Student: The target is a copper-binding protein from Acidobacteriota, or possibly one domain of it: MKRRSFVTAALAAVCTACAKKGENRFDYGEAKKKYELKGVVVNLKPEDRVVVVKHEKIGDWMEAMTMEFPVPSAEEFGKLKPGAAIRATVNVNDMFFWLTGITVE

The starting binder is a nanobody: QLQLVESGGGLVQAGGSLRLSCTASGSIGNAGWFRQGPGKEREFVAVIFASGGSTYYVDSVKGRFTISRDNAKNTLYLQMNSLKSEDTAVYYCAARLPGDYTYLYWGKGTRVTVSS

Backbone model:
């Protein structure tokens, strides 16, 4: 009797989008300027790897305020907890900006 | 899918003013303007941040250009004053969705020509 090879590939298609999200979603190019950030973590948005920071004035780029920052490195993001005092590098390329070099104090 | 439509470009005399608009099909996060002059690569002009409405400009336009936004209308503006011939370019609106740091959406551009 001929056997049907029924493919379950439909379920595998769901995971294709997940693979895209992990590696390349934070391609901001090369930083044109870098600044030092000092502030306190207010909140985390783990799904987007975004930290909300109440920060001091950042050089000539940004006044003291509470602002969202993307953190492309999952390892670096994993260091963060609400209420933590942190230092980091703010990388700026035109309208793009992101944190690296995060130190929890 | 976010759609961005620029308007307000045209021909203007040096020293004159123009106001560009960019209307989005939905809410926008961080948003900005870029431009591409004849024979040049696309360059950054200005950004307005969703948080606090802070702005940042390329040095060549500071004091002459003002970026602003009207969130109720999903509209971004660029007021361009004291225009110079080197400001001649196609001006592009660019925006992110609120809270999304993965993709930047672009308009098709509006042409600005500054004559002497």
């Amino acid at each position: 009797m001929k056997r049907r090879s029924f493919v379950t590939a439909a379920l595998a298609a769901v995971c294709t989008a997940c693979a895209k999200k992990g590696e390349n979603r934070f391609d901001y190019g090369e930083a044109k300027k870098k600044y030092e950030l000092k502030g306190v973590v207010v909140n985390l948005k783990p799904e987007d790897r975004v930290v909300v920071v109440k920060h001091e004035k950042i050089g000539d780029w940004m006044e003291a305020m509470t602002m969202e920052f993307p953190v492309p490195s999952a390892e670096e993001f994993g260091k963060l907890k609400p209420g933590a005092a942190i230092r980091a590098t703010v990388n700026v390329n035109d309208m793009f900006f992101w944190l690296t070099g995060i130190t929890v104090e | 899918q976010l759609q961005l439509v620029e308007s307000g470009g045209g021909l203007v005399q040096a020293g004159g003013s123009l106001r560009l608009s960019c209307t989005a099909s939905g809410s926008i996060g961080n948003a900005g303007w870029f431009r591409q002059g004849p024979g040049k690569e696309r360059e950054f002009v200005a950004v307005i941040f969703a948080s606090g409405g802070s702005t940042y400009y390329v040095d060549s336009v500071k004091g002459r250009f003002t970026i602003s936004r009207d969130n109720a209308k999903n509209t971004l503006y660029l007021q361009m004053n004291s225009l110079k011939s080197e400001d001649t370019a196609v001006y592009y609106c660019a925006a992110r969705l609120p809270g999304d740091y993965t993709y930047l959406y672009w308009g098709k551009g509006t042409r600005v020509t500054v004559s002497s």

Where do they meet?

Tutor: Largely on the target's loops and strands. Numbering runs sequentially along each chain, without an antibody scheme. Binder Phe34, Phe44, Val47 and Leu104 gather around target Met95, while binder Arg96 and Leu104 touch target Phe96. Binder Phe49 lies against target Trp61, Met62, Met67 and Phe97. From the binder's CDR3 loop, Tyr101 reaches target Tyr28, Val50, Glu68 and Pro70. These structures are computed rather than measured, as is every verdict on whether a mutation strengthens binding, weakens it or leaves it alone.

Student: What happens with phenylalanine in place of the binder's Ala31?

Tutor: It is predicted to be neutral. Either side chain at this CDR1 position only grazes target Met95. Binder Tyr101 picks up a contact with target Asp48, but the starting design remains the current lead.

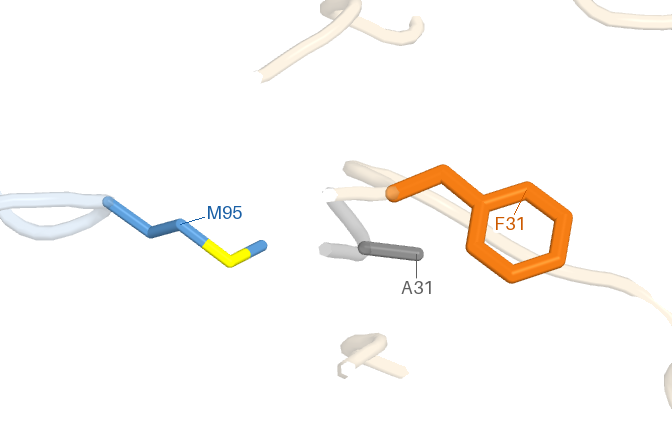
Phenylalanine in place of Ala31 near target Met95, with the old side chain gray, the new one orange and target residues blue. Here and below, any dashes link polar atoms that lie close in one sampled model; only those that persist from model to model count as bonds in the text.

Student: And phenylalanine in place of Leu104?

Tutor: Predicted binding is weaker. This CDR3 leucine rests on target Met95 and Phe96. A rigid ring may fit poorly there, though the variant cannot be placed reliably enough to tell.

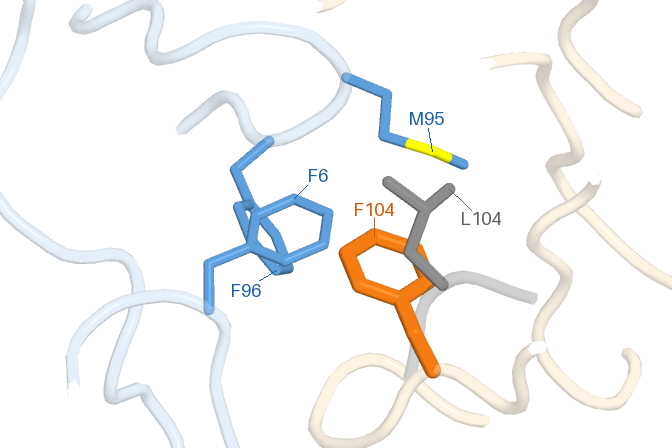
Phenylalanine in place of Leu104, beside target Met95 and Phe96.

Student: What about arginine in place of Val47, valine in place of Phe49 and leucine in place of Tyr56?

Tutor: Together they are predicted to be deleterious. The originals cover a greasy surface including target Met95, Phe97 and Trp61. Adding charge and removing rings could spoil that cover, but the new contacts are uncertain.

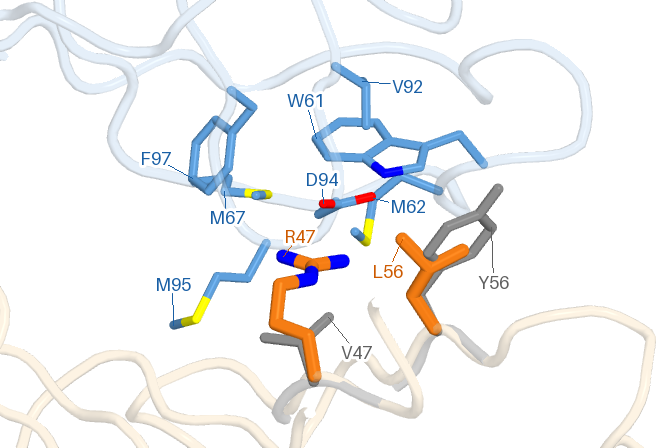
Leucine in place of Tyr56 and arginine in place of Val47, overlaid on the earlier pose near target Trp61 and Met95.

Student: Methionine in place of Gly32, with valine in place of Leu104?

Tutor: Predicted binding is far weaker, and no dependable pose emerges. Binder Gly32 lies at the edge of target Met95, so a long side chain might crowd it, while valine might alter the leucine's fit against target Phe96.

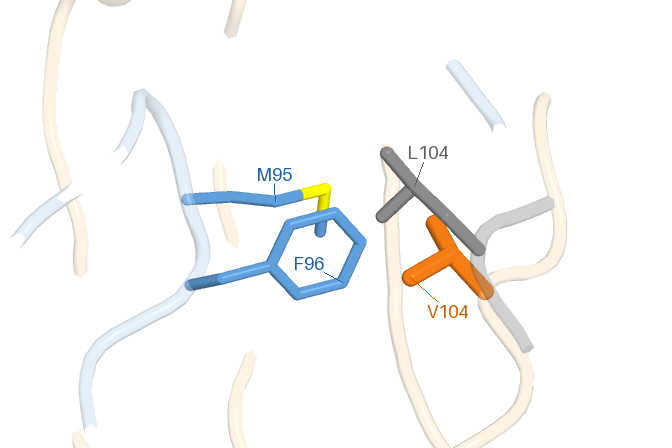
Valine in place of Leu104, beside target Met95 and Phe96.

Student: How about methionine in place of Phe49, proline in place of Thr55 and serine in place of Leu104?

Tutor: That is predicted to be severely damaging. Two hydrophobic contacts change at once, and although binder Thr55 has no stable target contact, proline could distort its backbone. Without a trustworthy structure, these remain guesses.

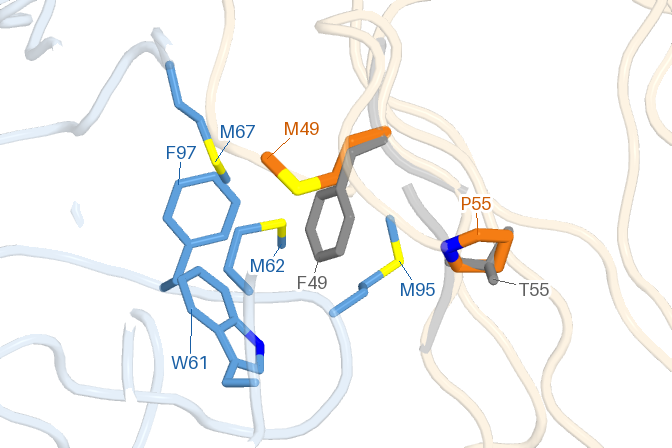
Methionine in place of Phe49 and proline in place of Thr55, laid onto the earlier pose near target Trp61, Met62 and Phe97.

Student: Asparagine in place of Thr102, and aspartate in place of Tyr103?

Tutor: The pair is predicted to be beneficial, and both enter the current lead. Binder Asn102 leans on target Arg25 as threonine does. Binder Tyr103 only brushes target Lys20, and the aspartate has no lasting partner, so the contacts don't explain the gain.

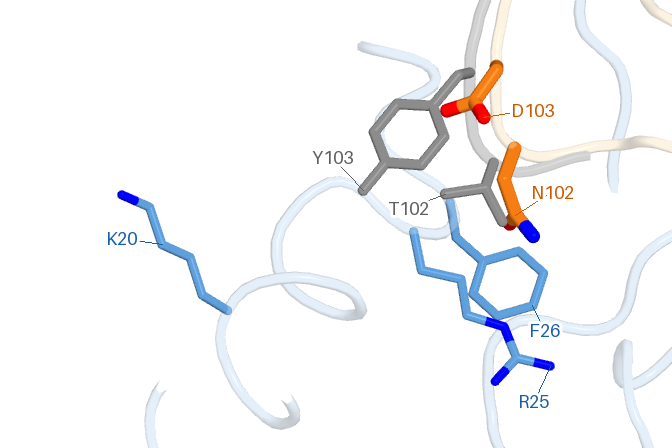
Asparagine in place of Thr102 and aspartate in place of Tyr103, with target Lys20, Arg25 and Phe26.

Student: What of valine in place of Phe49, methionine in place of Gly52 and phenylalanine in place of Tyr56?

Tutor: Predicted binding is much weaker. In the current lead, binder Tyr56 touches target Trp61 and hydrogen-bonds to target Lys33. Phenylalanine lacks that hydroxyl, valine shrinks a well-connected CDR2 side chain, and methionine adds bulk near target Met65. Any could matter, as the variant's placement is unresolved.

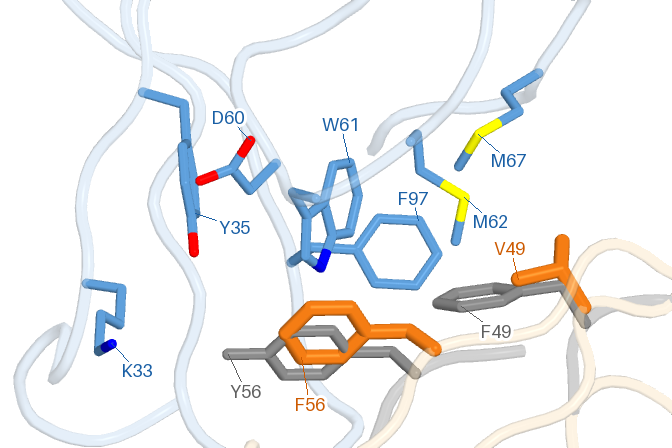
Phenylalanine in place of Tyr56 and valine in place of Phe49, with target Lys33, Trp61 and Phe97.

Student: And just tyrosine in place of Asn102?

Tutor: The modelled interface improves, making this the current lead. Tyrosine keeps the contact with target Arg25, adds target Phe26 and hydrogen-bonds to target Asp48, which binder Tyr101 now touches too. Its broad ring probably suits the flat faces of arginine and phenylalanine.

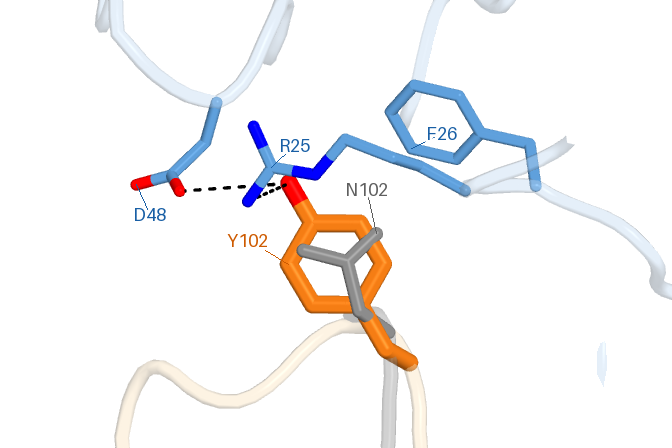
Tyrosine in place of Asn102, among target Arg25, Phe26 and Asp48.

Student: Aspartate in place of Asn30, tyrosine in place of Phe49 and leucine in place of Arg96?

Tutor: These are predicted to be strongly deleterious, leaving no credible pose. Binder Asn30 skims target Met95 and Phe97, and binder Phe49 sits in the same nonpolar region, where a charge or hydroxyl may be unwelcome. The effect of changing the arginine against target Phe96 can't be separated out.

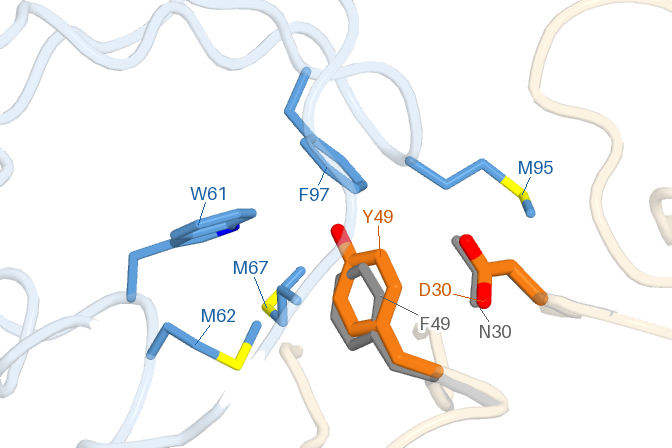
Tyrosine in place of Phe49 and aspartate in place of Asn30, superimposed on the earlier pose near target Trp61, Met95 and Phe97.

Student: Suppose we have methionine in place of Phe49, threonine in place of Tyr102 and serine in place of Leu104.

Tutor: Then predicted binding is far weaker. The originals meet three patches, around target Trp61, Phe26 and Phe96 respectively. The new arrangement is unclear, but plausibly too much packing goes at once.

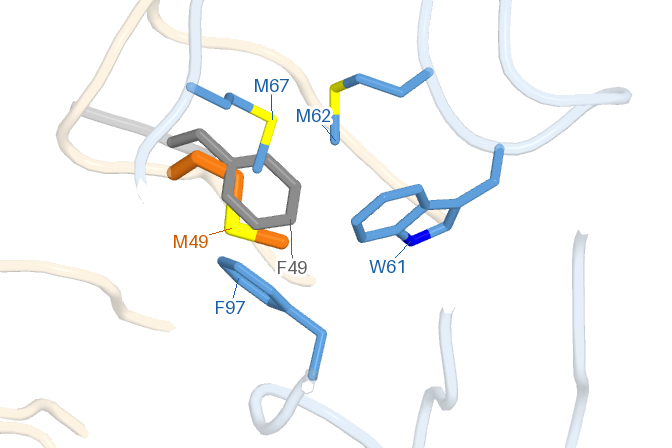
Methionine in place of Phe49, with target Trp61, Met62, Met67 and Phe97.

Student: What does isoleucine in place of Tyr56 do?

Tutor: It is predicted to be highly damaging. Both residues, at the edge of CDR2, touch target Trp61, so the contacts alone give no reason. Perhaps a branched hydrocarbon offers neither a flat face for that tryptophan nor a polar group for nearby target Lys33.

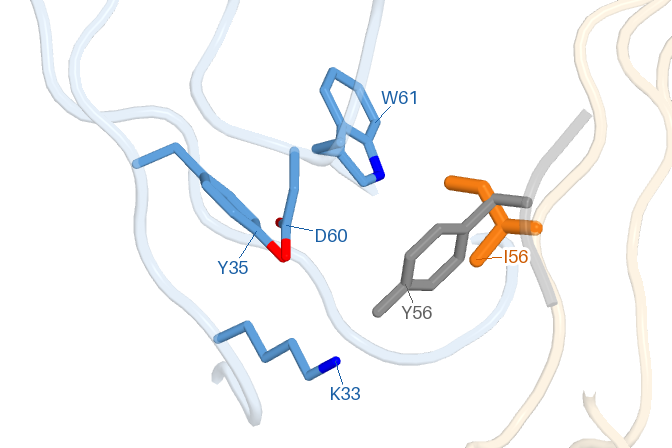
Isoleucine in place of Tyr56, near target Lys33, Tyr35 and Trp61.

Student: Aspartate in place of Gly52, asparagine in place of Tyr102 and serine in place of Leu104?

Tutor: Expected binding is much weaker, with no reliable structure. Asparagine reverses the earlier gain at target Phe26 and Asp48. Serine offers little to target Met95 and Phe96, and a charge near target Met65 may add to the cost.

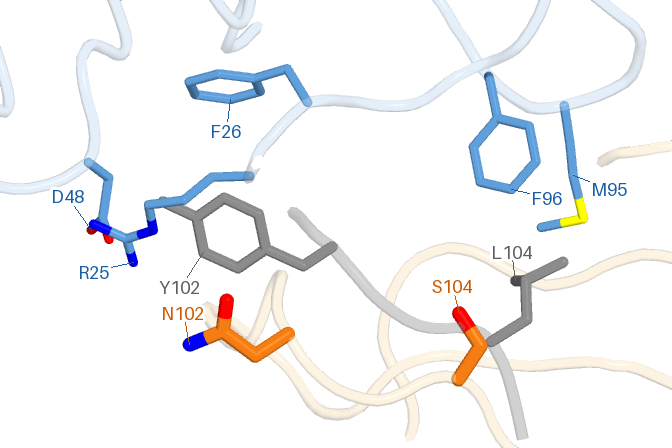
Asparagine in place of Tyr102 and serine in place of Leu104, set on the earlier pose beside target Arg25, Phe26 and Phe96.

Student: How does tyrosine in place of Ala94 fare?

Tutor: The modelled interface deteriorates. At the base of CDR3, alanine hardly reaches target Met95. Tyrosine presses against it, but binder Leu104 loses that methionine and binder Arg96 loses target Phe96. The ring may be too bulky here.

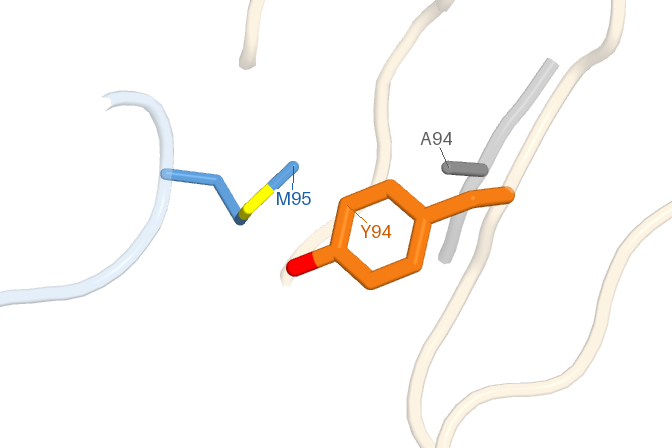
Tyrosine in place of Ala94, next to target Met95.

Student: Serine in place of Arg96, arginine in place of Tyr101 and asparagine in place of Tyr102?

Tutor: The combination is predicted to be deleterious. Binder Arg101 forms a salt bridge with target Glu68, but lacks the tyrosine's hydrogen bonds to target Tyr28 and Lys45. Binder Asn102 trades target Phe26 and Asp48 for hydrogen bonds to target Tyr28 and the Arg25 backbone, while the serine lets go of target Phe96. The new polar contacts apparently don't repay the losses.

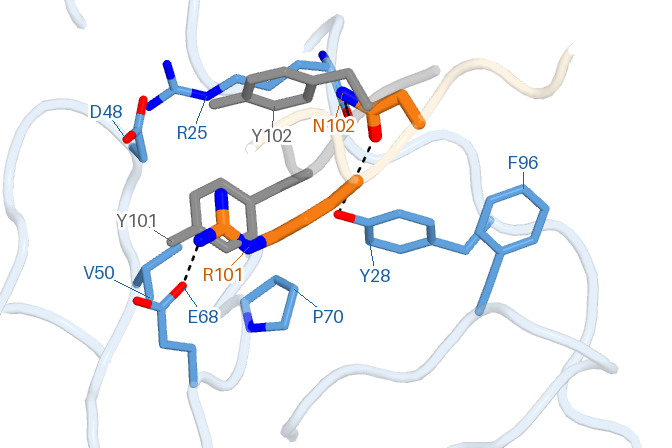
Arginine in place of Tyr101 and asparagine in place of Tyr102, with target Arg25, Tyr28 and Glu68.

Student: Isoleucine in place of Ala94, serine in place of Arg96 and phenylalanine in place of Tyr102?

Tutor: This variant is predicted to be advantageous and becomes the current lead. Binder Ile94 settles against target Met95, which binder Leu104 releases, and binder Ser96 has no steady partner. Binder Phe102 lies against target Arg25, Phe26 and Asp48, while binder Tyr101 exchanges target Asp48 for Phe97. Better hydrophobic packing is a plausible cause, though no single mutation can take the credit.

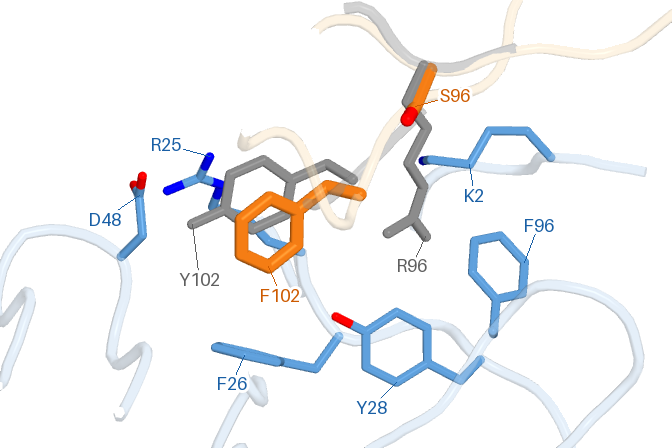
Phenylalanine in place of Tyr102 and serine in place of Arg96, with target Arg25, Phe26, Asp48 and Phe96.

Student: What about phenylalanine in place of Ile94 and serine in place of Phe102?

Tutor: Predicted binding weakens. Binder Phe94 still meets target Met95, and binder Ser102 hydrogen-bonds to target Tyr28 and the Arg25 backbone but abandons target Phe26 and Asp48. That loss, or crowding at position 94, may outweigh added contacts of binder Tyr56 with target Val92 and binder Leu104 with target Met95.

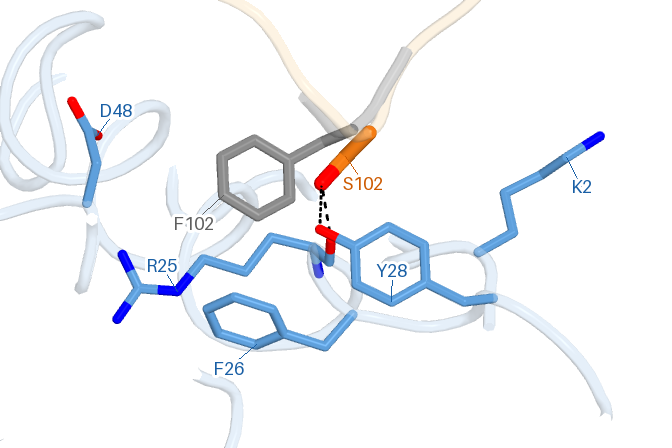
Serine in place of Phe102, near target Arg25, Phe26, Tyr28 and Asp48.

Student: Asparagine in place of Gly52, isoleucine in place of Ser54 and leucine in place of Tyr56?

Tutor: The modelled interface deteriorates sharply. Asparagine gains a hold on target Met65, and the other two keep target Met62 and Trp61. However, binder Phe44 loses target Met95 and binder Phe49 loses target Met67, suggesting that the surrounding fit is disturbed.

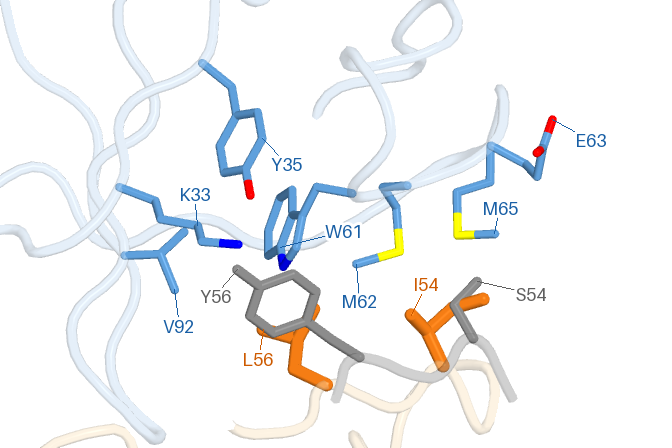
Isoleucine in place of Ser54 and leucine in place of Tyr56, with target Trp61, Met62 and Met65.

Student: Phenylalanine in place of Thr55, leucine in place of Tyr101 and lysine in place of Phe102?

Tutor: They are predicted to be very damaging. Binder Thr55 scarcely meets target Trp61, whereas the two rings span target residues including Arg25, Phe26, Val50 and Glu68. Removing both seems the likelier cause, though no convincing pose confirms it.

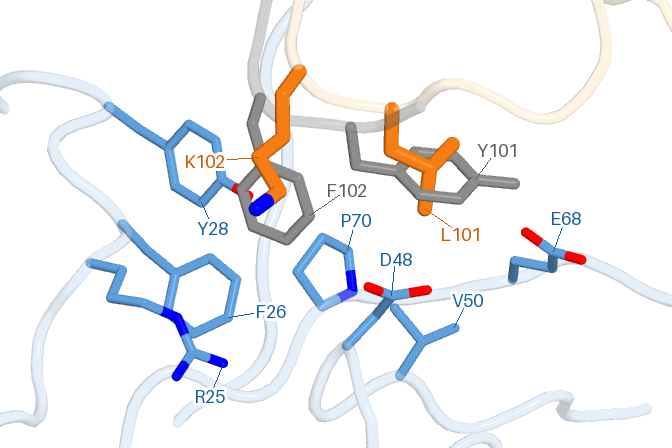
Leucine in place of Tyr101 and lysine in place of Phe102, with target Arg25, Phe26, Val50 and Glu68.

Student: Aspartate in place of Tyr56, tyrosine in place of Phe102 and threonine in place of Leu104?

Tutor: The set is predicted to be tolerated, with no clear change, so the current lead stands. Binder Asp56 swaps packing against target Trp61 for a salt bridge to target Lys33. Binder Thr104 keeps target Phe96, and binder Tyr102 and Ser54 hydrogen-bond to the backbones of target Asp48 and Trp61 respectively. These polar gains may offset binder Phe34 and Phe44 slipping off target Met95.

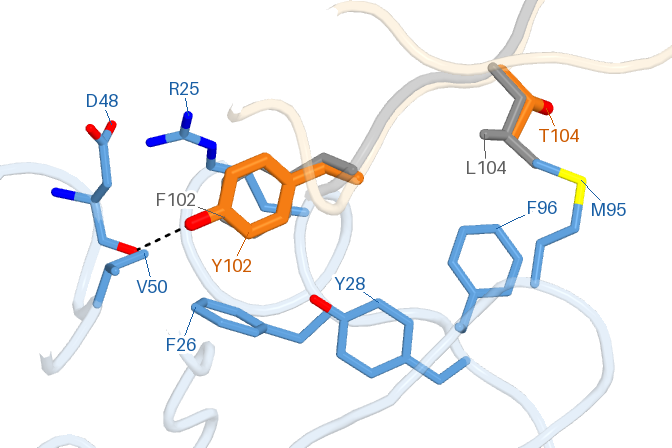
Tyrosine in place of Phe102 and threonine in place of Leu104, with target Arg25, Phe26, Asp48 and Phe96.

Student: Which design comes out best overall?

Tutor: The one with isoleucine in place of Ala94, serine in place of Arg96, phenylalanine in place of Thr102 and aspartate in place of Tyr103. Its predicted binding is far stronger than the starting design's, and its interface is modelled with moderate confidence. Its sequence is: QLQLVESGGGLVQAGGSLRLSCTASGSIGNAGWFRQGPGKEREFVAVIFASGGSTYYVDSVKGRFTISRDNAKNTLYLQMNSLKSEDTAVYYCIASLPGDYFDLYWGKGTRVTVSS

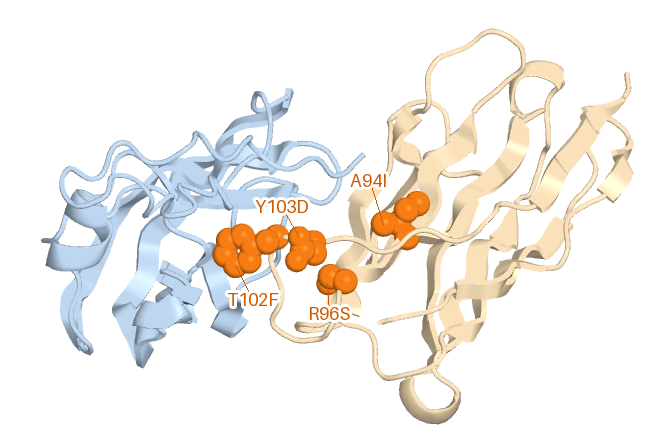
The whole final complex, with the target pale blue, the binder pale orange and side chains that differ from the start as orange spheres.

Student: So what does this target want from a binder?

Tutor: The predictions favor hydrophobic cover for target Met95, from binder Phe34, Phe44, Val47 and Ile94, and for the patch around target Trp61 and Phe97, from binder Phe49. Every variant replacing Phe49 does worse, although none changes it alone. In CDR3 they favor Tyr101, which both packs and hydrogen-bonds, and an aromatic ring at 102 against target Arg25 and Phe26, the one gain traced to a single mutation.

At binder position 56 they favor tyrosine, and at 104 leucine, with aspartate and threonine respectively tolerated in one combination. They argue against isoleucine at 56, phenylalanine at 104 and tyrosine at 94. On the weaker evidence of combined mutations, they also discourage leucine at 56, serine at 104, phenylalanine at 94, and trading the rings at 101 and 102 for polar side chains.